Changing a nanobody against an AsnC/Lrp ligand-binding domain

An arginine stands out at this site, in a loop between a helix and a strand of the target. The target is an AsnC/Lrp transcription regulator ligand-binding domain protein from a marine sediment metagenome, and the binder was a nanobody. The structures and outcomes here were all computed, and no affinity measurement backs them.

Target: MRTAFLLLNMVLDYNKLYVEELWTRPEVKYAYNVHGAYDVVVKVECDSMEAVKDFIVKEIRTNPDLKSSLTMLVVTGFTVAR

Starting nanobody: QVQLQESGGGLVQAGGSLKLSCTASGLTSSITGMGWFRQIARKKREFVASIRFSDGSTNYLDSVKGRFIISRDDAKNTLYLQMNSLKPEDTAVYYCAAAEEEEGPYYIRWKMYWGQGTQVTVSS

In silico complex, binder last:
Amino acid sequence: MRTAFLLLNMVLDYNKLYVEELWTRPEVKYAYNVHGAYDVVVKVECDSMEAVKDFIVKEIRTNPDLKSSLTMLVVTGFTVAR
Amino acid sequence: QVQLQESGGGLVQAGGSLKLSCTASGLTSSITGMGWFRQIARKKREFVASIRFSDGSTNYLDSVKGRFIISRDDAKNTLYLQMNSLKPEDTAVYYCAAAEEEEGPYYIRWKMYWGQGTQVTVSS
């Protein structure tokens, strides 16, 4: 299982419908509208890094409202439920 | 500065064909792919087709697969979209786009550049 965090800069600063659509994708673990240098933060998990990159090209970068993005590739980490 | 100019739009009968062109200037080695998007009246702009420069791989919107063919001429810095078996639902403004990508060991940066669009109208 491979993980990436996507920081998305959108044409519209707020796009609630897009974030809601992202939640419907099985590869997406969370998606949020945020304030700052980017508009949306997305966590993606796939079986391989090639699958992560393929998802980004086919499902993220095809959105015409996307101006730019920064994808951070996870090296190590874990989630703590408390 | 990346600049994109579309041409080749127009009015065509259903079942007909058109070939769109996009002339690019200012492309750098960071530009890794180009593609076409369209905006149908009163709808969001949608992806149509793309081509990756590194391996020539293509991707298509499902509804245009088998009808549309994306290609490019590196010598002329020109991207093409051959549109066959056109339908009234293909009526839209078609936009050329170029993608800039920088990949490091731990990150990927990406940015899109857009043309001004060319109108395609398919009459029934």

Numbering runs sequentially along each chain, without an antibody scheme. The nanobody's CDR3 lay along the target strand from Lys67 to Leu73, pairing backbone to backbone, while its Glu101 formed a salt bridge with that loop arginine, Arg61. Every change below was in CDR3, and each step was compared with the template, the best design up to that point.

Step 1. Glu103Asp and Tyr107Phe were made together. Glu103 had formed a salt bridge with the target's Lys53, and Tyr107 had rested against its Leu70. The pair was predicted to impair binding, and the variant could not be placed reliably. Aspartate may have been too short for the bridge, but neither change was tested alone. Both were dropped.

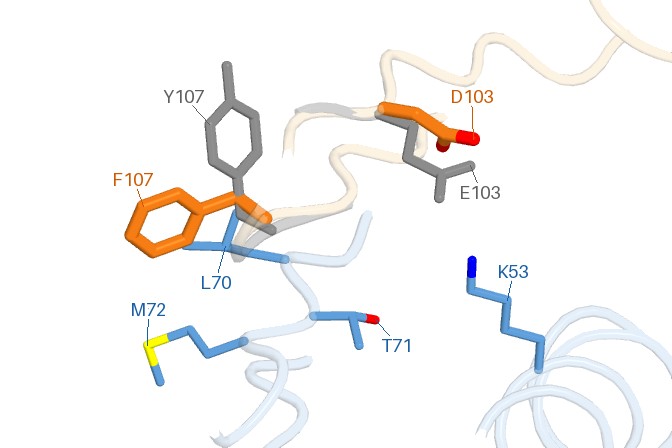
Glu103Asp and Tyr107Phe near the target's Lys53 and Leu70, with old side chains gray, new ones orange and target residues blue. These views use one predicted model apiece and draw its polar contacts as dashes; only those that persist from model to model count as bonds in the text.

Step 2. Ala99Glu altered a residue with no stable target contact. It was expected to enhance affinity greatly, and the variant became the template. Glutamate made no stable contact either, and framework Phe37 lost its packing against the target's Pro64, so the contacts did not explain the gain.

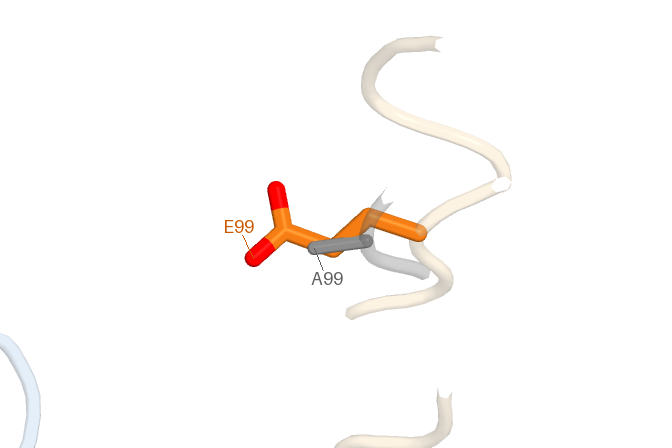
Ala99Glu, with no target residue near enough to draw.

Step 3. Trp110Gln replaced a ring that lay against the target's Arg61, Leu66 and Ser68, at a position whose backbone paired with Ser69. The predicted effect was strongly negative, with no dependable binding arrangement. In this template, glutamine apparently could not compensate for the lost packing, and tryptophan stayed.

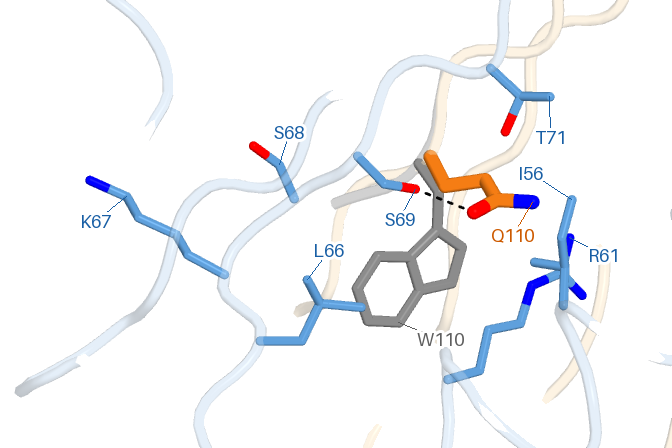
Trp110Gln beside the target's Arg61, Leu66, Ser68 and Ser69.

Step 4. Ile108Leu reshaped a side chain that touched the target's Lys53, while its backbone bonded to Thr71. The change was expected to reduce affinity and was discarded. Leucine kept both contacts and added packing against Thr71, and framework Lys44 gained a salt bridge with the target's Asp65. Isoleucine's branching at the beta carbon, which favors strand geometry, may have mattered more.

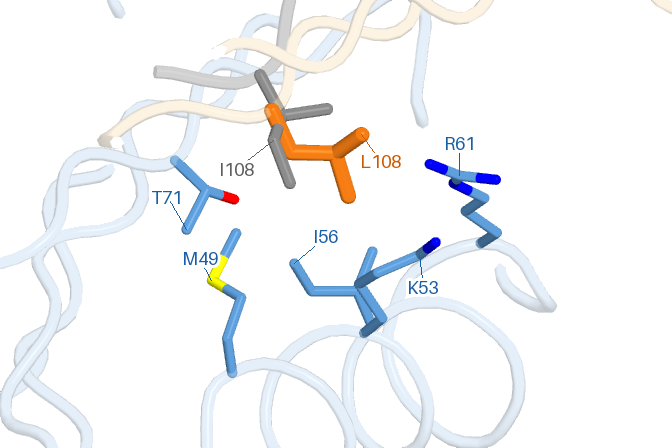
Ile108Leu near the target's Lys53 and Thr71.

Step 5. Tyr107Lys exchanged the ring on the target's Leu70 for a flexible, charged chain. Predicted binding was essentially unchanged, and the template stood. Lysine still leaned on Leu70, suggesting that its hydrocarbon stem could stand in for the ring.

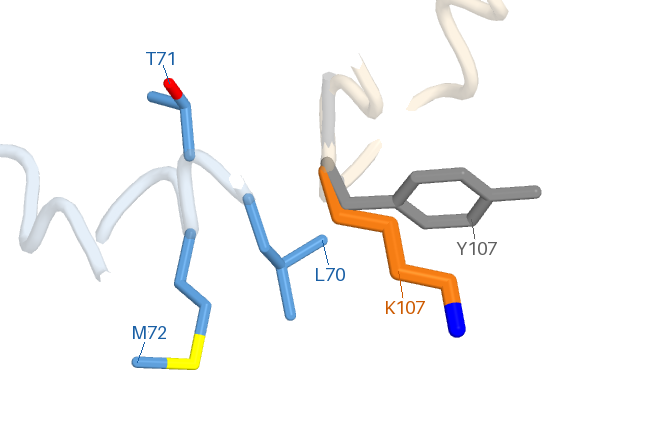
Tyr107Lys beside the target's Leu70, Thr71 and Met72.

Step 6. Met112Arg changed a residue whose only contact was a backbone hydrogen bond with the target's Lys67. This was predicted to improve binding and was carried forward. Arginine kept that bond and added hydrogen bonds to the backbone of the target's Arg61, Asn63 and Leu66, while framework Phe37 and Arg45 settled against its Pro64. A guanidinium group can donate to several carbonyl oxygens at once, which probably suited this loop.

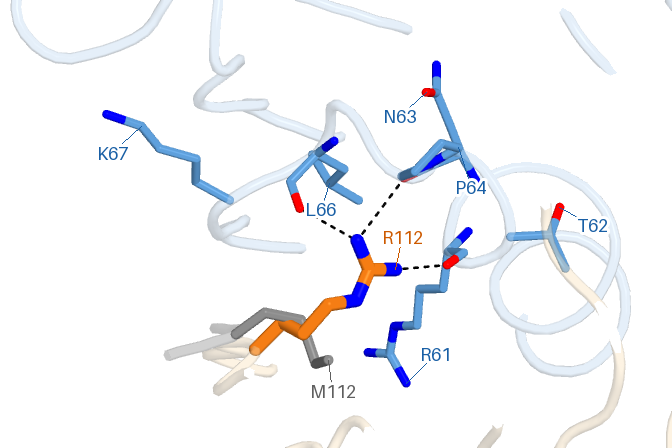
Met112Arg at the target loop from Arg61 to Leu66.

Step 7. Arg112Phe put an aromatic ring in place of the arginine bonded to the target's loop. Affinity was expected to fall sharply, so arginine remained. Only the backbone bond to the target's Lys67 survived, consistent with a ring that has no donors to offer.

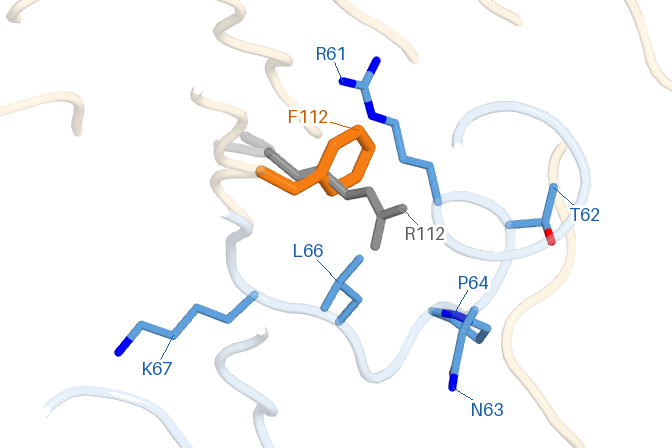
Arg112Phe near the target's Arg61, Asn63 and Leu66.

Step 8. Arg112Asp reversed the charge of the same loop-binding side chain. It was predicted to impair binding severely and was rejected. No trustworthy complex emerged; a short carboxylate would likely be repelled by the carbonyl oxygens that arginine had engaged.

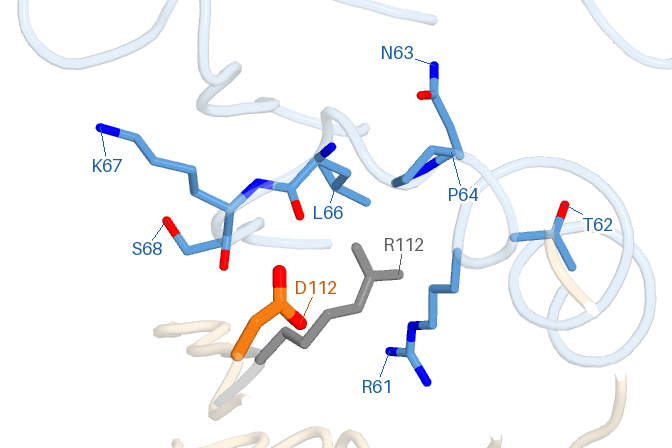
Arg112Asp laid onto the template's pose, near the target's Arg61, Asn63 and Leu66.

Step 9. Ile108Pro targeted a residue whose one steady contact was now its backbone bond with the target's Thr71. The predicted effect was heavily negative, and the variant's placement was uncertain. Proline lacks an amide hydrogen and restricts the backbone, so it probably disrupted strand pairing. Isoleucine was retained.

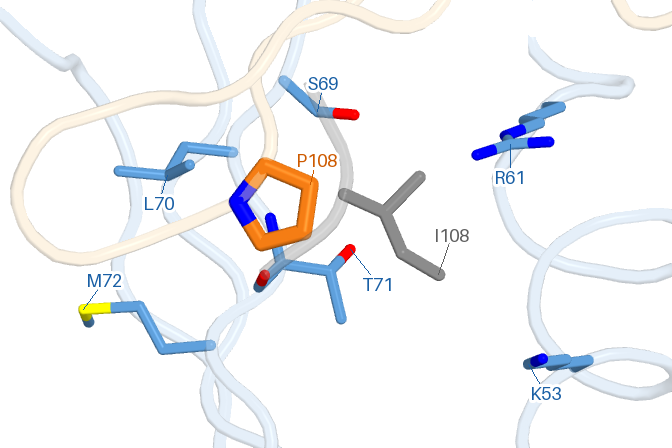
Ile108Pro laid onto the template's pose, near the target's Ser69, Leu70 and Thr71.

Step 10. Ile108Tyr brought a large ring to that same position opposite the target's Thr71. A reduction in affinity was expected, and the template was kept. Tyrosine preserved the backbone bond and touched the target's Lys53, Thr71 and Leu73. As with leucine, the added contact may not have made up for the loss of beta branching.

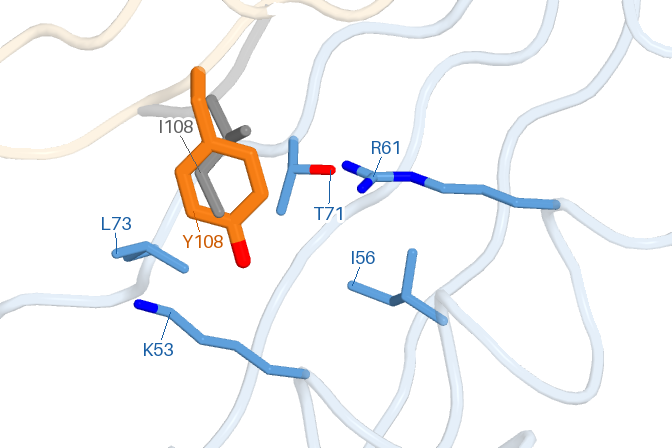
Ile108Tyr among the target's Lys53, Thr71 and Leu73.

Step 11. Glu99Lys was combined with Arg112His. Glu99 had only grazed the target's Arg61, whereas Arg112 had bonded to the loop backbone. Together they were predicted to impair binding greatly, with no reliable complex, and were set aside. Lysine may have repelled Arg61, and histidine may have been too short to bridge the loop, but their effects could not be separated.

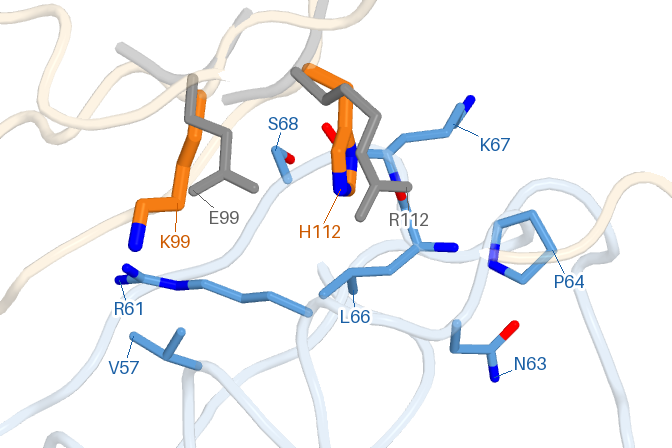
Glu99Lys and Arg112His laid onto the template's pose, near the target's Arg61, Asn63 and Leu66.

Step 12. Ile108Val trimmed one carbon from the residue paired with the target's Thr71. The predicted effect was about neutral, so isoleucine stayed. Valine maintained the backbone bond. It is also beta-branched, supporting the idea that strand preference counted for more here than bulk.

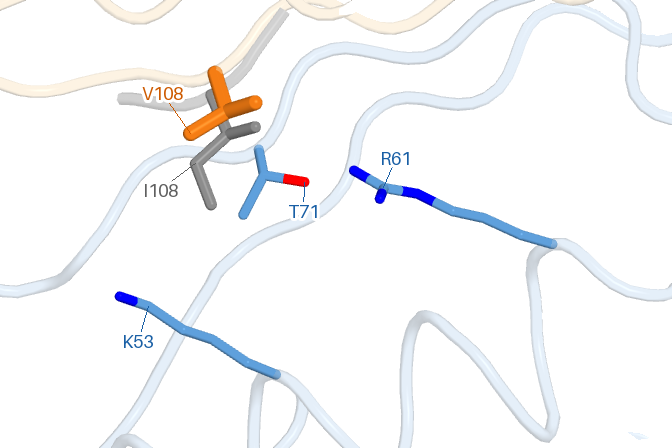
Ile108Val near the target's Lys53, Arg61 and Thr71.

Step 13. Arg112Tyr substituted a hydroxyl-bearing ring for the guanidinium that held the target's loop. It was expected to reduce affinity substantially and was not adopted. The backbone still paired with the target's Lys67, but the loop bonds vanished. A single hydroxyl on a rigid ring seemed unable to reproduce them.

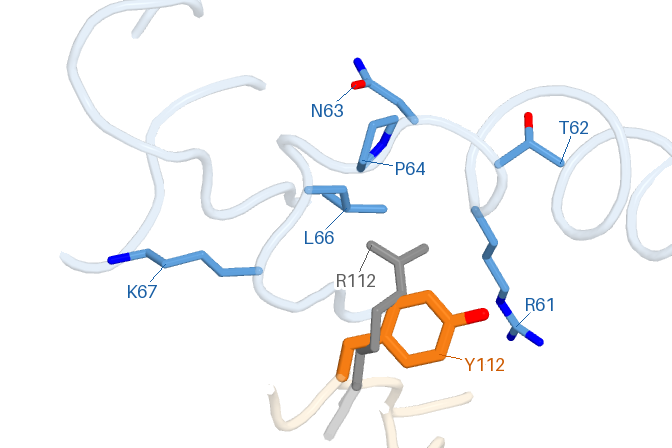
Arg112Tyr beside the target's Arg61, Asn63, Leu66 and Lys67.

Step 14. Pro105Ser accompanied Arg112Leu. Pro105 had brushed the target's Leu73, and Arg112 had gripped the loop. Binding was predicted to be impaired, and the template remained. Serine still brushed Leu73, leucine kept only the backbone bond to the target's Lys67, and framework Phe37 and Arg45 left its Pro64. The missing loop bonds were a plausible cause, though neither change was isolated.

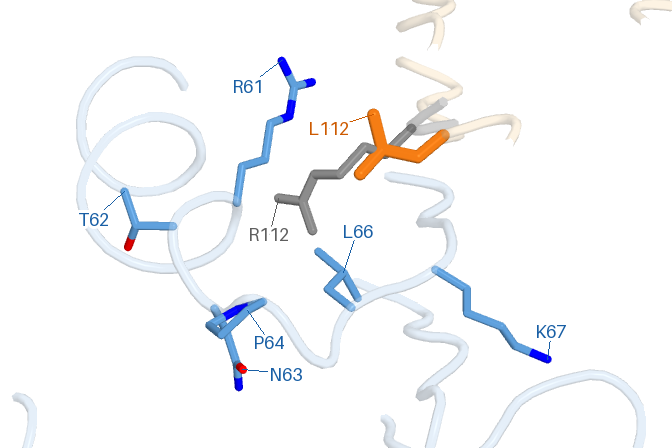
Arg112Leu near the target's Arg61, Pro64 and Leu66.

Step 15. Arg109Gln and Arg112Gln replaced two arginines, one lying against the target's Leu70 and the other bonded to its loop. The predicted effect was strongly negative, and both arginines stayed. Gln109 still touched Leu70, while Gln112 retained only its backbone bond to the target's Lys67. The lost loop bonds were again suspect, although a contribution from position 109 could not be excluded.

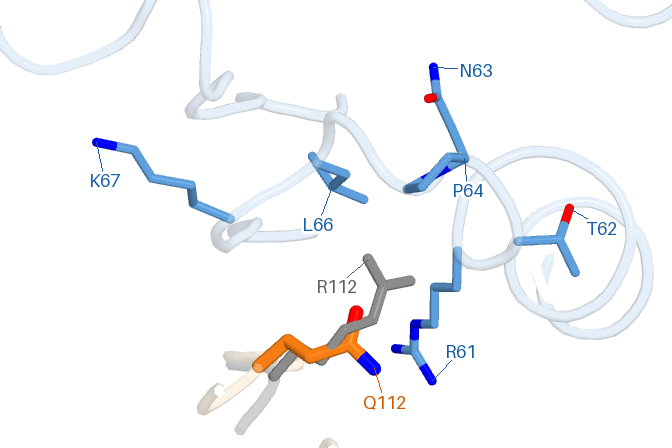
Arg112Gln near the target's Arg61, Asn63 and Leu66.

Step 16. Tyr106Asp was paired with Trp110Gln. Tyr106 had touched the target's Val75 and paired with the backbone of Leu73; Trp110 had covered its Arg61, Leu66 and Ser68 and paired with Ser69. The combination was expected to enhance affinity and became the template. Asp106 kept its backbone bond but lost Val75. Gln110 lost Leu66, kept the rest, and added hydrogen bonds to the backbone and side chain of Ser69. Elsewhere, the nanobody's Glu99 came to rest against Arg61 and its Lys111 eased away from Ser68. Because Trp110Gln alone had fared badly in step 3, its effect probably depended on context, perhaps on Asp106, Arg112 or both.

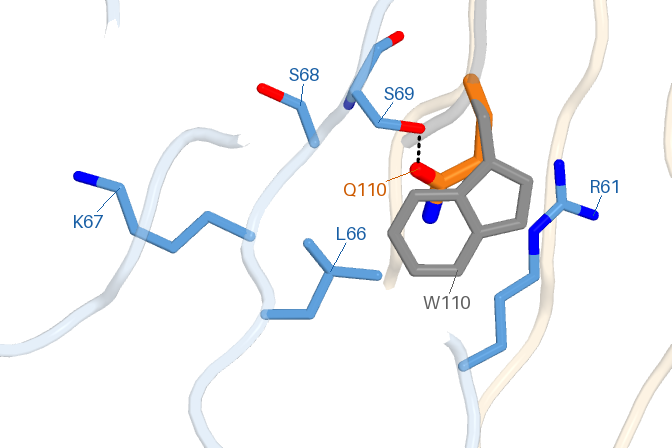
Trp110Gln beside the target's Arg61, Ser68 and Ser69.

Step 17. Lys111Trp enlarged a residue that only skimmed the target's Lys67 and Ser68. It was predicted to impair binding markedly and was discarded. No credible complex was found, leaving the cause unclear, though a bulky ring may have fitted poorly beside these polar residues.

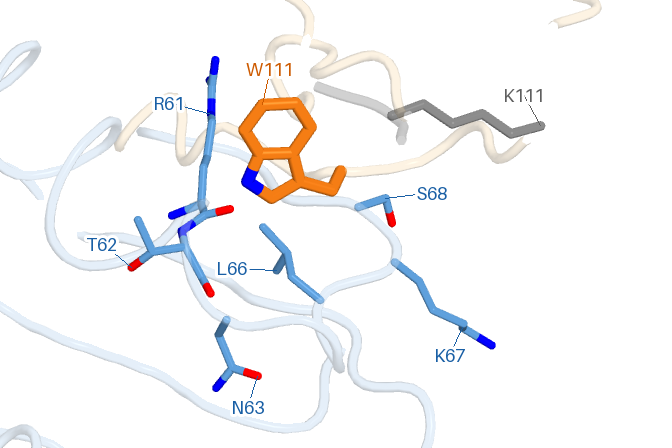
Lys111Trp laid onto the template's pose, near the target's Lys67 and Ser68.

The best design was the template from step 16, carrying Ala99Glu, Tyr106Asp, Trp110Gln and Met112Arg. It was predicted to bind far better than the starting nanobody, with a confidently modelled interface.

Final nanobody: QVQLQESGGGLVQAGGSLKLSCTASGLTSSITGMGWFRQIARKKREFVASIRFSDGSTNYLDSVKGRFIISRDDAKNTLYLQMNSLKPEDTAVYYCAAEEEEEGPDYIRQKRYWGQGTQVTVSS

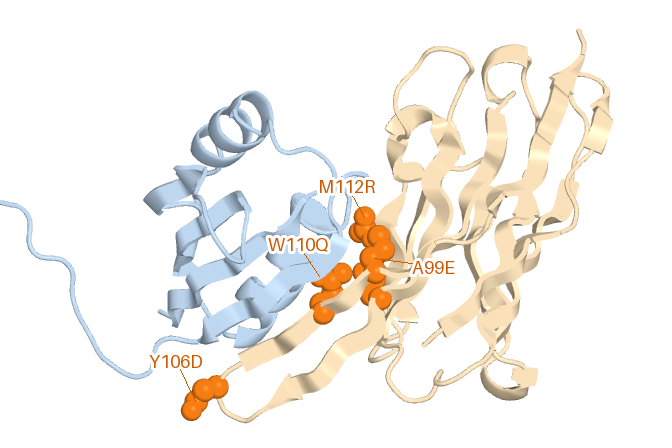
The whole final complex, with the target pale blue, the nanobody pale orange and the side chains that differ from the start as orange spheres.

For this target, the predictions favor a CDR3 that pairs as a strand, with binder positions 106, 108, 110 and 112 bonded to the backbone of the target's Leu73, Thr71, Ser69 and Lys67. They favor arginine at 112, to donate hydrogen bonds to the loop, and beta-branched isoleucine or valine at 108. Position 107 accepted tyrosine or lysine against the target's Leu70, and glutamine at 110 was favored only alongside Asp106 and Arg112. Glutamate was preferred at 99, near the target's Arg61. Glu101 and Glu103 supplied salt bridges to its Arg61 and Lys53, and framework residues met its loop from Thr62 to Asp65, although these contacts were not tested individually. The predictions argue against proline, leucine or tyrosine at 108, tryptophan at 111, and giving up the arginine at 112.